Mutating a nanobody against a Bacteroidota DUF2185 protein

The surface that this nanobody covered on its target, a DUF2185 domain-containing protein from Bacteroidota, consisted mainly of strands bearing aromatic and aliphatic side chains, bordered by loops rich in acidic residues. All structures and binding effects described here were computed, not measured.

Target sequence: MSKQFKENLDTAVFTSNYIMKENYPVVYVVHHEDGTWDFWGEQIIDESEIIVVSLRQILDIDPTILELNDLPVAFTAMRKSREDPWMVASKN

Starting nanobody (VHH) sequence: QVQLQESGGGLVQPGGSLRLSCAASGDFLSAFAVGWYRQAPGHQRELVAVKITGGEPTYTESVKGRFTISRDNARKMVYLQMNSLKPEDTAVYYCNAKKLISGSPYGDYYSYWGQGTQVTVSS

Structure prediction before any mutation:
């Protein structure tokens, strides 16, 4: 069975230059109460590193993100590396 | 913290224009991102436009070339200029501001929302 997100692949999502430009792994994913998605690495983030890309762009660089297609709003997912399983928790 | 109040919604014919305004109070200037979201009945709220401090605005594909977000820090305002409106733009539009949680190793932030303003595009 193929997995897919409910969101359109052109949906705007937050991430960092570390992920998109420096190829660090996504290790922290947030599905906010408002439906917004964030995709972060392990780096400490300041404002200058935050960018908005499409969900398609995230999936192109890391197809394992598809494992989170059903992550509910107000939940997070964390892993140690691209090769480790996701650990899911509610934000509360 | 940050309080947001939208205005400027209304009924408009297809092809028309509206300008939404968002008046901010509180600690608006520390927000790293301002944006507009919309929600139509039976749909999830979706990002329409976002402006990150120091960056170029980003828009969802369906509004590119038609909508323009801007931020006026002196007046504590966020605007959304909407041109060439279509029936599919009908929704409640929400102003949003995001403030980073200092020292977080992940880009955690607080989100602040307005109560929304209705835009209806119909003949």
């Amino acid at each position: 069975m193929s997995k897919q997100f409910k969101e359109n692949l052109d949906t705007a999502v937050f991430t960092s230059n570390y992920i998109m430009k420096e190829n660090y792994p996504v290790v922290y994913v947030v599905h906010h109460e408002d439906g917004t998605w964030d995709f972060w690495g392990e780096q400490i983030i300041d404002e200058s590193e935050i960018i908005v890309v499409s969900l398609r762009q995230i999936l192109d660089i890391d197809p394992t993100i598809l494992e989170l297609n059903d992550l509910p709003v107000a939940f997070t997912a964390m892993r140690k590396s691209r090769e480790d399983p996701w650990m899911v928790a509610s934000k509360n | 913290q940050v309080q947001l109040q939208e205005s400027g919604g209304g009924l408009v014919q297809p092809g028309g224009s509206l300008r939404l305004s968002c008046a901010a109070s509180g600690d608006f200037l520390s927000a790293f991102a301002v944006g507009w979201y919309r929600q139509a009945p039976g749909h999830q709220r979706e990002l329409v436009a976002v402006k990150i401090t120091g960056g170029e605005p980003t828009y969802t594909e369906s509004v590119k070339g038609r909508f323009t977000i801007s931020r006026d820090n002196a007046r504590k305002m966020v605007y959304l200029q909407m041109n060439s409106l279509k029936p599919e733009d009908t929704a409640v539009y929400y102003c949003n501001a995001k403030k980073l949680i200092s020292g977080s190793p992940y880009g955690d932030y607080y989100s602040y929302w307005g109560q929304g303003t209705q835009v209806t595009v119909s003949s």

Residues were numbered sequentially along each chain, without an antibody numbering scheme. Each step was applied to the best design so far, called the working design, and compared with it.

The first step was Y106G in CDR3, which removed a tyrosine that lay against target Y28 and M78. Predicted binding was about the same, so the starting design stayed. The glycine formed a backbone-to-backbone hydrogen bond with target Q43, which may have offset the loss of the ring.

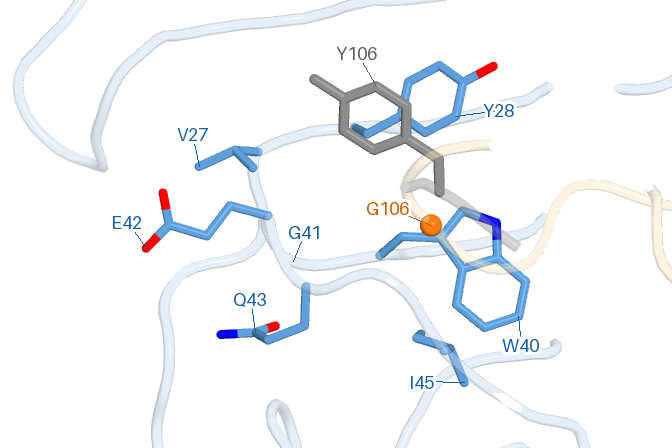
Y106G, with the old side chain in gray, the new residue in orange and target residues including Y28, W40 and Q43 in blue. Dashes in these pictures mark polar contacts in a single prediction; the text follows the consensus of the predictions, so the two can differ.

L100K replaced a CDR3 leucine that touched target D46, E47 and I50. This mutation was expected to enhance affinity and entered the working design. The lysine rested against target I45 and D46 and hydrogen-bonded to the I45 backbone, while binder Y106 gained a backbone hydrogen bond with target Q43. A long, positively charged hydrogen-bond donor probably suited this acidic stretch better than leucine.

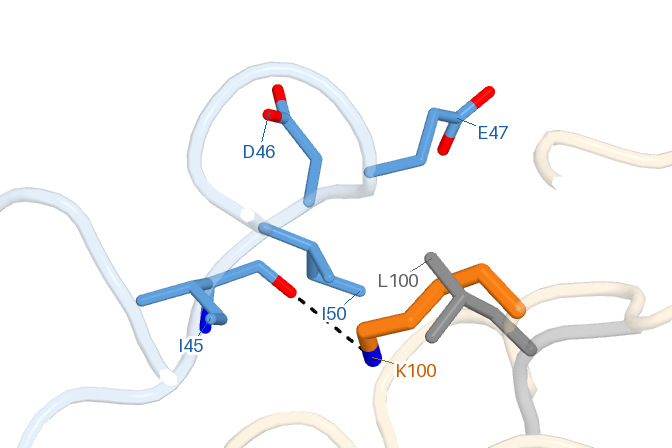
L100K beside target I45, D46, E47 and I50.

Y109F took the hydroxyl from a CDR3 tyrosine that hydrogen-bonded to target H32 and D38 and leaned on W40. It scored far below the working design. The phenylalanine still contacted target F14, D38 and W40, but both hydrogen bonds disappeared, as did one from binder framework Y37 to target T36. Covering polar groups without offering them a partner was the likely cost.

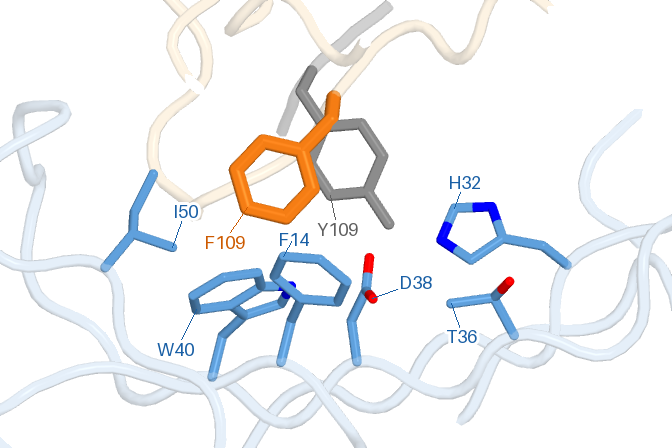
Y109F among target F14, H32, D38 and W40.

Next came G107D, at a CDR3 glycine that only grazed target W40, I45 and I50. It was predicted to impair binding severely and was discarded. The aspartate touched target I45 and hydrogen-bonded to its backbone, but that apparently could not repay the cost of placing bulk and charge in a tight, hydrophobic spot.

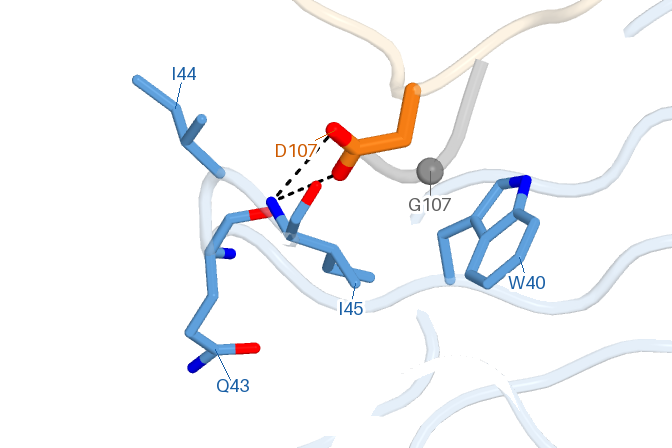
G107D with target W40, Q43, I44 and I45.

In CDR2, I52V shortened an isoleucine that sat against target F14, I50, I51 and V52. The variant scored about level with the working design and was not kept. The valine made only faint contact with that patch, suggesting that close packing from this position mattered little.

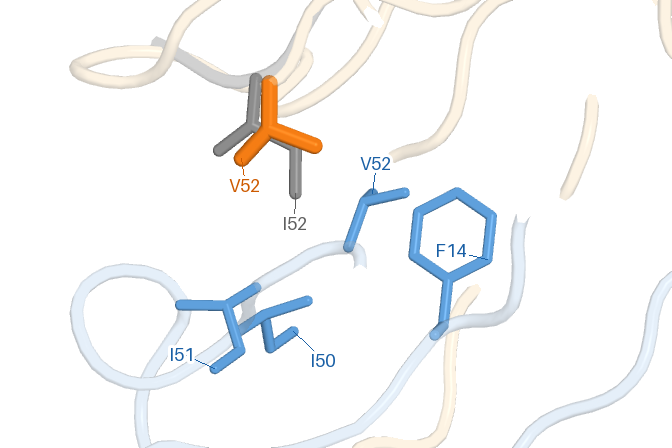
Binder mutation I52V facing target F14, I50, I51 and V52.

Y109K exchanged the tyrosine bonded to target H32 and D38 for a flexible cation. The change was expected to reduce affinity, and tyrosine stayed. Lysine kept a hydrogen bond to target H32, formed a salt bridge with D38 and touched F14, but no longer reached W40. Polar partners alone seemed unable to replace the fit of the ring.

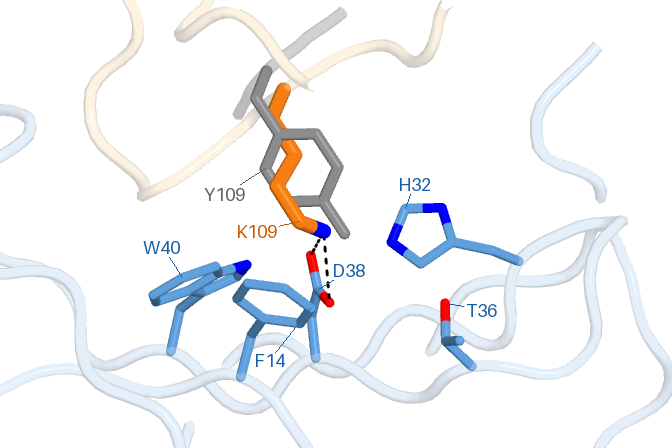
Y109K among target F14, H32, D38 and W40.

Y106G was then tried again, now in the presence of binder K100. Here the tyrosine touched target Y28, W40, G41, E42 and M78, and its backbone hydrogen-bonded to those of Q43 and I45. This time the mutation was predicted to improve binding and was carried forward. Glycine kept both backbone bonds, while binder P105 gained contact with target Y28 and binder D108 a hydrogen bond to it. Removing the ring may have let these neighbors settle, a benefit that apparently depended on the earlier lysine mutation.

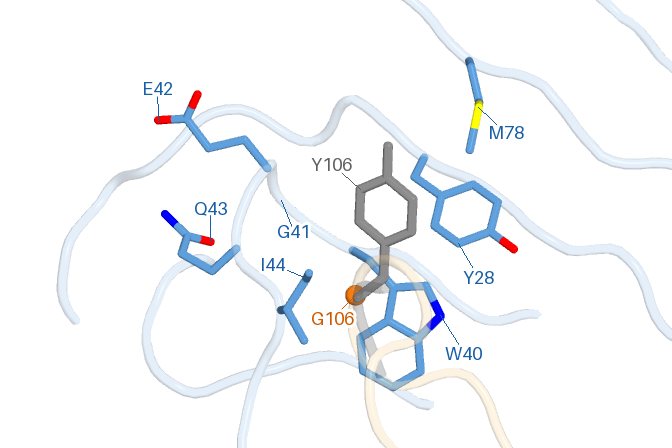
Y106G near target Y28, W40, Q43 and M78.

D108K reversed the charge of the CDR3 aspartate that now hydrogen-bonded to target Y28. A large reduction in affinity was expected. Lysine still touched Y28 but made no hydrogen bond, and binder G106 lost its backbone bond with target I45, so the disturbance probably spread along the loop.

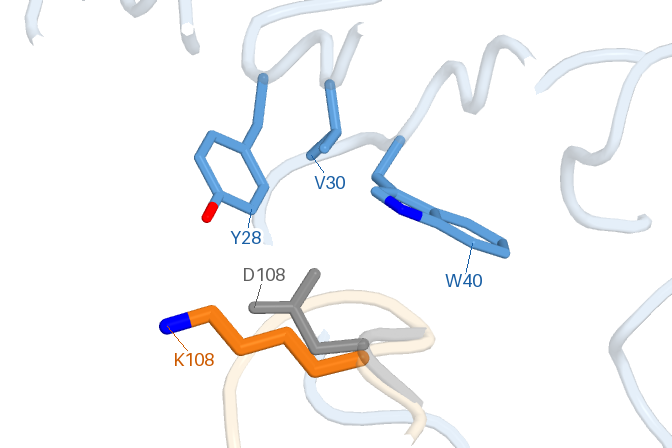
D108K beside target Y28, V30 and W40.

G107A added just a methyl group where glycine skimmed target W40, I45 and I50. The result scored far below the working design. Alanine pressed on target W40 and I50, but binder P105 and D108 lost packing against target Y28, and binder Y109 against W40. Taken with G107D, this suggested that the loop had no room for a side chain here, or needed a backbone shape that favored glycine.

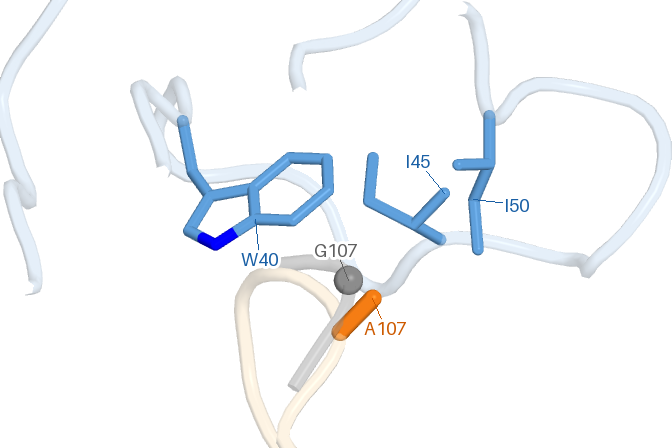
G107A against target W40, I45 and I50.

D108E kept the charge of the aspartate bonded to target Y28 but lengthened it by one carbon. It was predicted to impair binding and was dropped. Although glutamate preserved that hydrogen bond, binder P105 came away from Y28 and binder G106 lost its bond to target I45. The extra length may have displaced the loop.

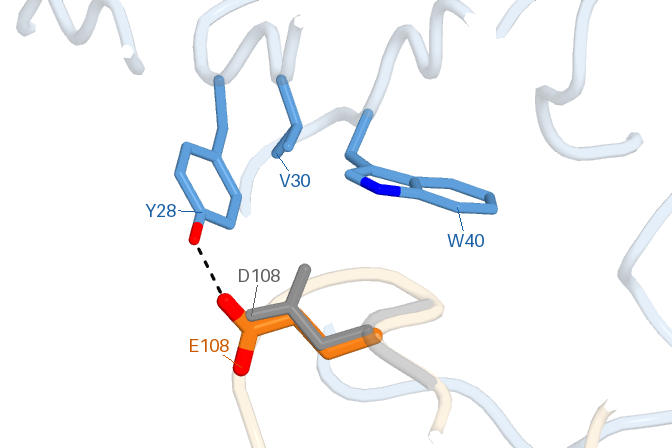
D108E beside target Y28, V30 and W40.

P105R replaced a CDR3 proline resting on target Y28 and M78. It scored above the working design and was adopted. Arginine touched the same residues, so the contacts did not explain the gain, though attraction to the acidic target was a plausible contributor.

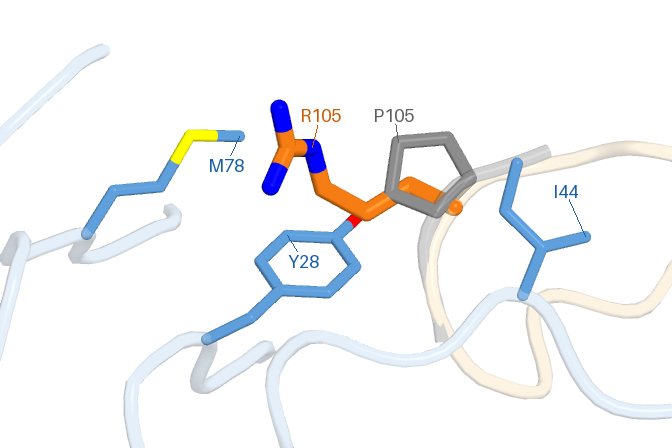
P105R with target Y28, I44 and M78.

G103V put a branched side chain on a CDR3 glycine that brushed target I44. Affinity was expected to fall, so glycine remained. Valine found no lasting contact, binder G106 lost its backbone bonds to target Q43 and I45, and binder Y109 left target W40. Valine's more restricted backbone may have reshaped the loop.

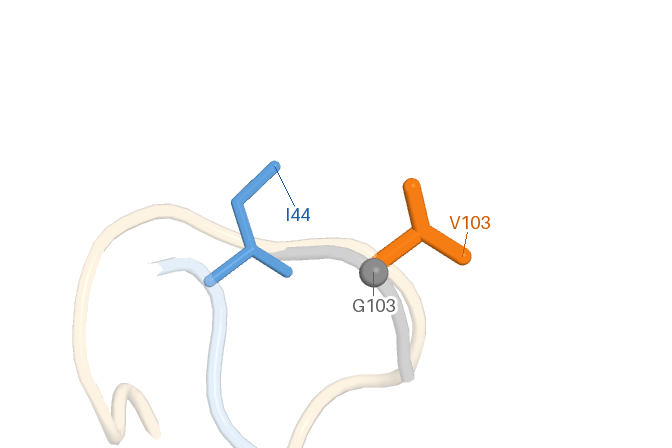
G103V near target I44.

D108R placed an arginine where aspartate hydrogen-bonded to target Y28. This variant scored below the working design. Arginine lay against Y28 without the bond, and neighboring binder R105 shifted from target Y28 and M78 to E42. Either the missing bond or that rearrangement could have been responsible.

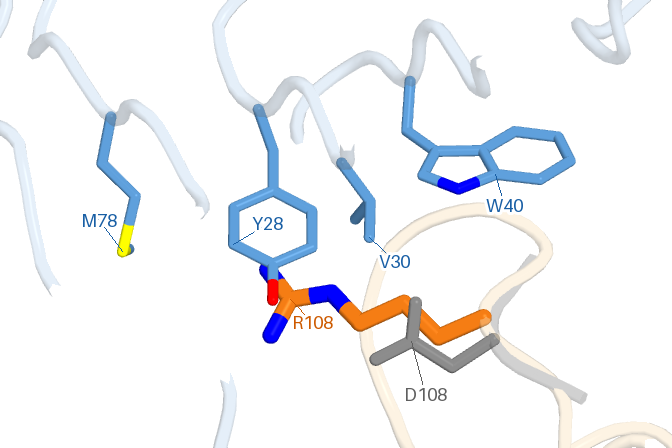
D108R with target Y28, V30, W40 and M78.

Y109N substituted a small amide for the tyrosine that contacted target H32, D38 and W40. The mutation was predicted to impair binding. Asparagine retained only a hydrogen bond to target D38. Both polar replacements cost less than phenylalanine had, hinting that hydrogen bonding came first at this site and that tyrosine did best by adding ring packing to it.

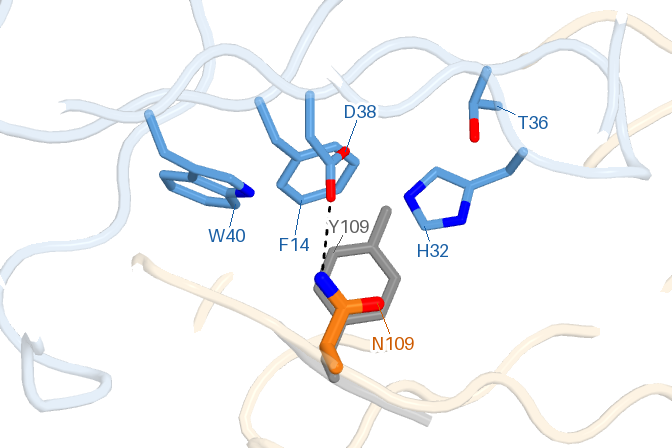
Y109N among target F14, H32, D38 and W40.

In CDR1, S30F enlarged a serine that lay just within reach of target E47. Predicted binding was essentially unchanged, and serine was retained. Phenylalanine engaged E47 no more closely, probably because the position sat at the fringe of the interface.

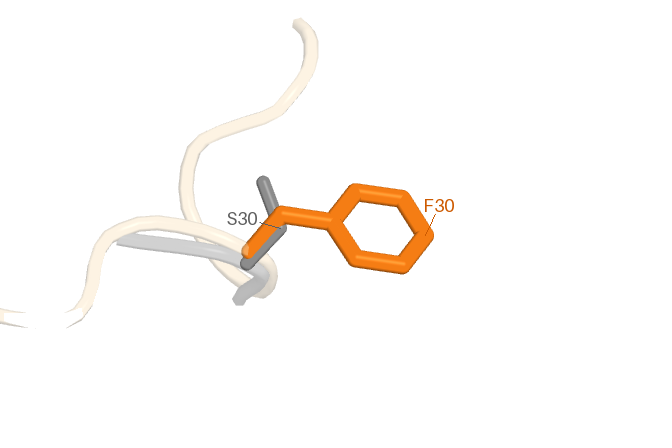
S30F, with no target residue close enough to be drawn.

S104Q lengthened a CDR3 serine in glancing contact with target I44. It was expected to reduce affinity sharply. Glutamine hardly engaged target I44 and I45, while binder R105 lost contact with target M78 and binder G106 its backbone bond to I45. The loop seemed to accommodate a larger residue poorly here.

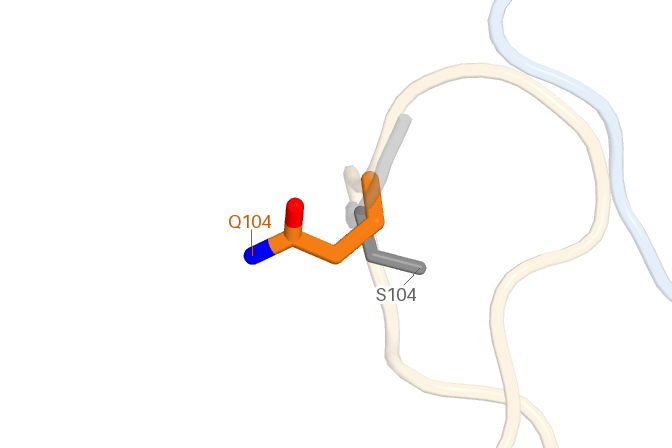
S104Q, with no target residue near enough to show.

One step combined four mutations, I52V/S104A/D108R/Y110D. Beforehand, binder I52 lay on the hydrophobic patch around target F14, binder S104 grazed target I44, binder D108 bonded to target Y28, and Y110 in CDR3 had no persistent target contact. Together they were predicted to improve binding, and all four joined the working design. The new valine and alanine touched the target only lightly, the arginine rested on target Y28, and the aspartate made no stable contact. Binder R105 moved to target E42, binder Y37 gained contact with target D34, and binder G106 lost its bond to target I45. These contacts offered no clear explanation, and no single mutation could take the credit. Since I52V alone had been neutral and D108R alone unfavorable, the step showed how single mutations could be a poor guide to a combination.

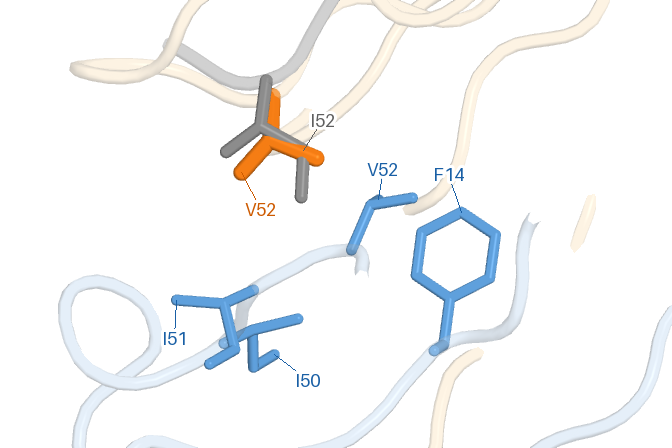
Binder mutation I52V, one of the combined set, facing target F14, I50, I51 and V52.

R105N removed the charge from the arginine now lying against target E42 and Q43. It scored far below the working design. Asparagine touched target I44 instead, and binder Y37 lost its contact with target D34 and its hydrogen bond to T36. As arginine had also outperformed proline, a long cation probably suited this acidic loop.

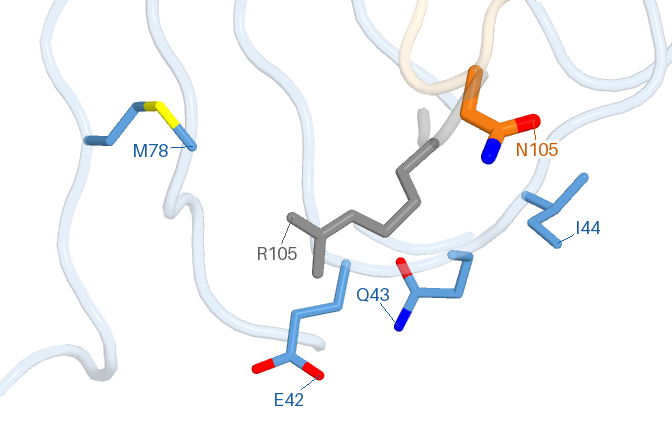
R105N near target E42, Q43, I44 and M78.

K98V shortened a CDR3 lysine that leaned on target F14. It was predicted to impair binding greatly and was rejected. The complex could not be modelled reliably, so there were no new contacts to interpret; lysine's reach, its charge or both may have mattered.

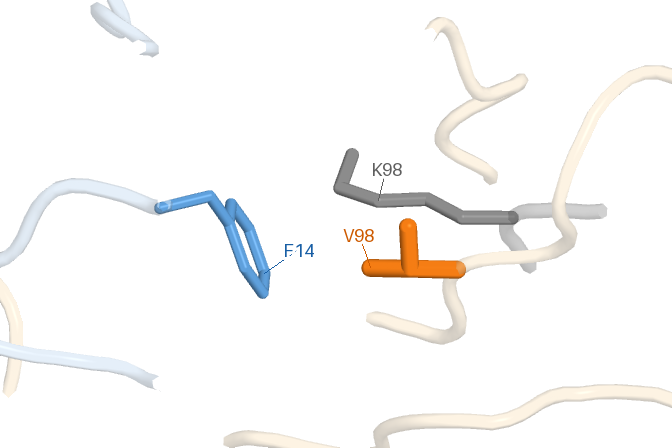
K98V beside target F14.

The best design overall came from the combined step and carried I52V/L100K/S104A/P105R/Y106G/D108R/Y110D. It scored far above the starting nanobody, and its interface was predicted with confidence.

Final sequence: QVQLQESGGGLVQPGGSLRLSCAASGDFLSAFAVGWYRQAPGHQRELVAVKVTGGEPTYTESVKGRFTISRDNARKMVYLQMNSLKPEDTAVYYCNAKKKISGARGGRYDSYWGQGTQVTVSS

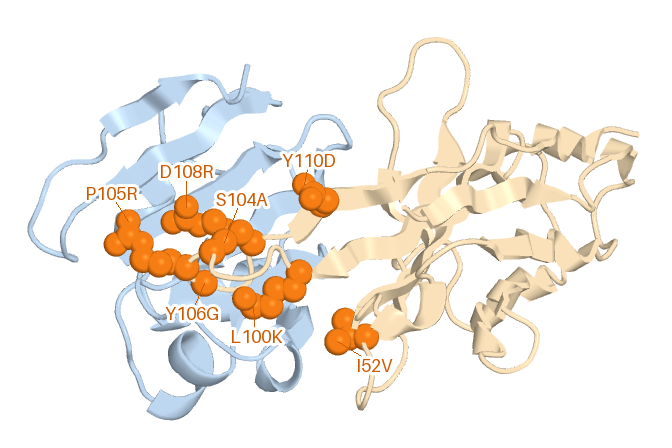
The whole final complex, with the target in pale blue, the binder in pale orange and side chains that differ from the start as orange spheres.

Against this target, the predictions favored an interface led by CDR3. At binder position 109 they preferred tyrosine, which both hydrogen-bonded to target H32 and D38 and packed against W40. They also favored long, positive side chains at binder positions 98, 100 and 105, the first over target F14 and the others along the acidic stretch from E42 to E47. Positive charge did not help everywhere: at binder 108, facing target Y28, aspartate beat every single replacement, and arginine was accepted only in combination. Binder F32, V50 and T58 covered the hydrophobic patch of target F14, I50 and V52, and framework Y37, R45 and W113 met target D34, though none of these was mutated.

The predictions also favored small residues where CDR3 ran along target Q43 to I45: glycine at binder 103 and 107, glycine at 106 once K100 was present, and serine or alanine at 104. They argued against adding bulk at those positions, replacing binder K98 with a short hydrophobic residue, or leaving target H32 and D38 without a hydrogen-bonding partner.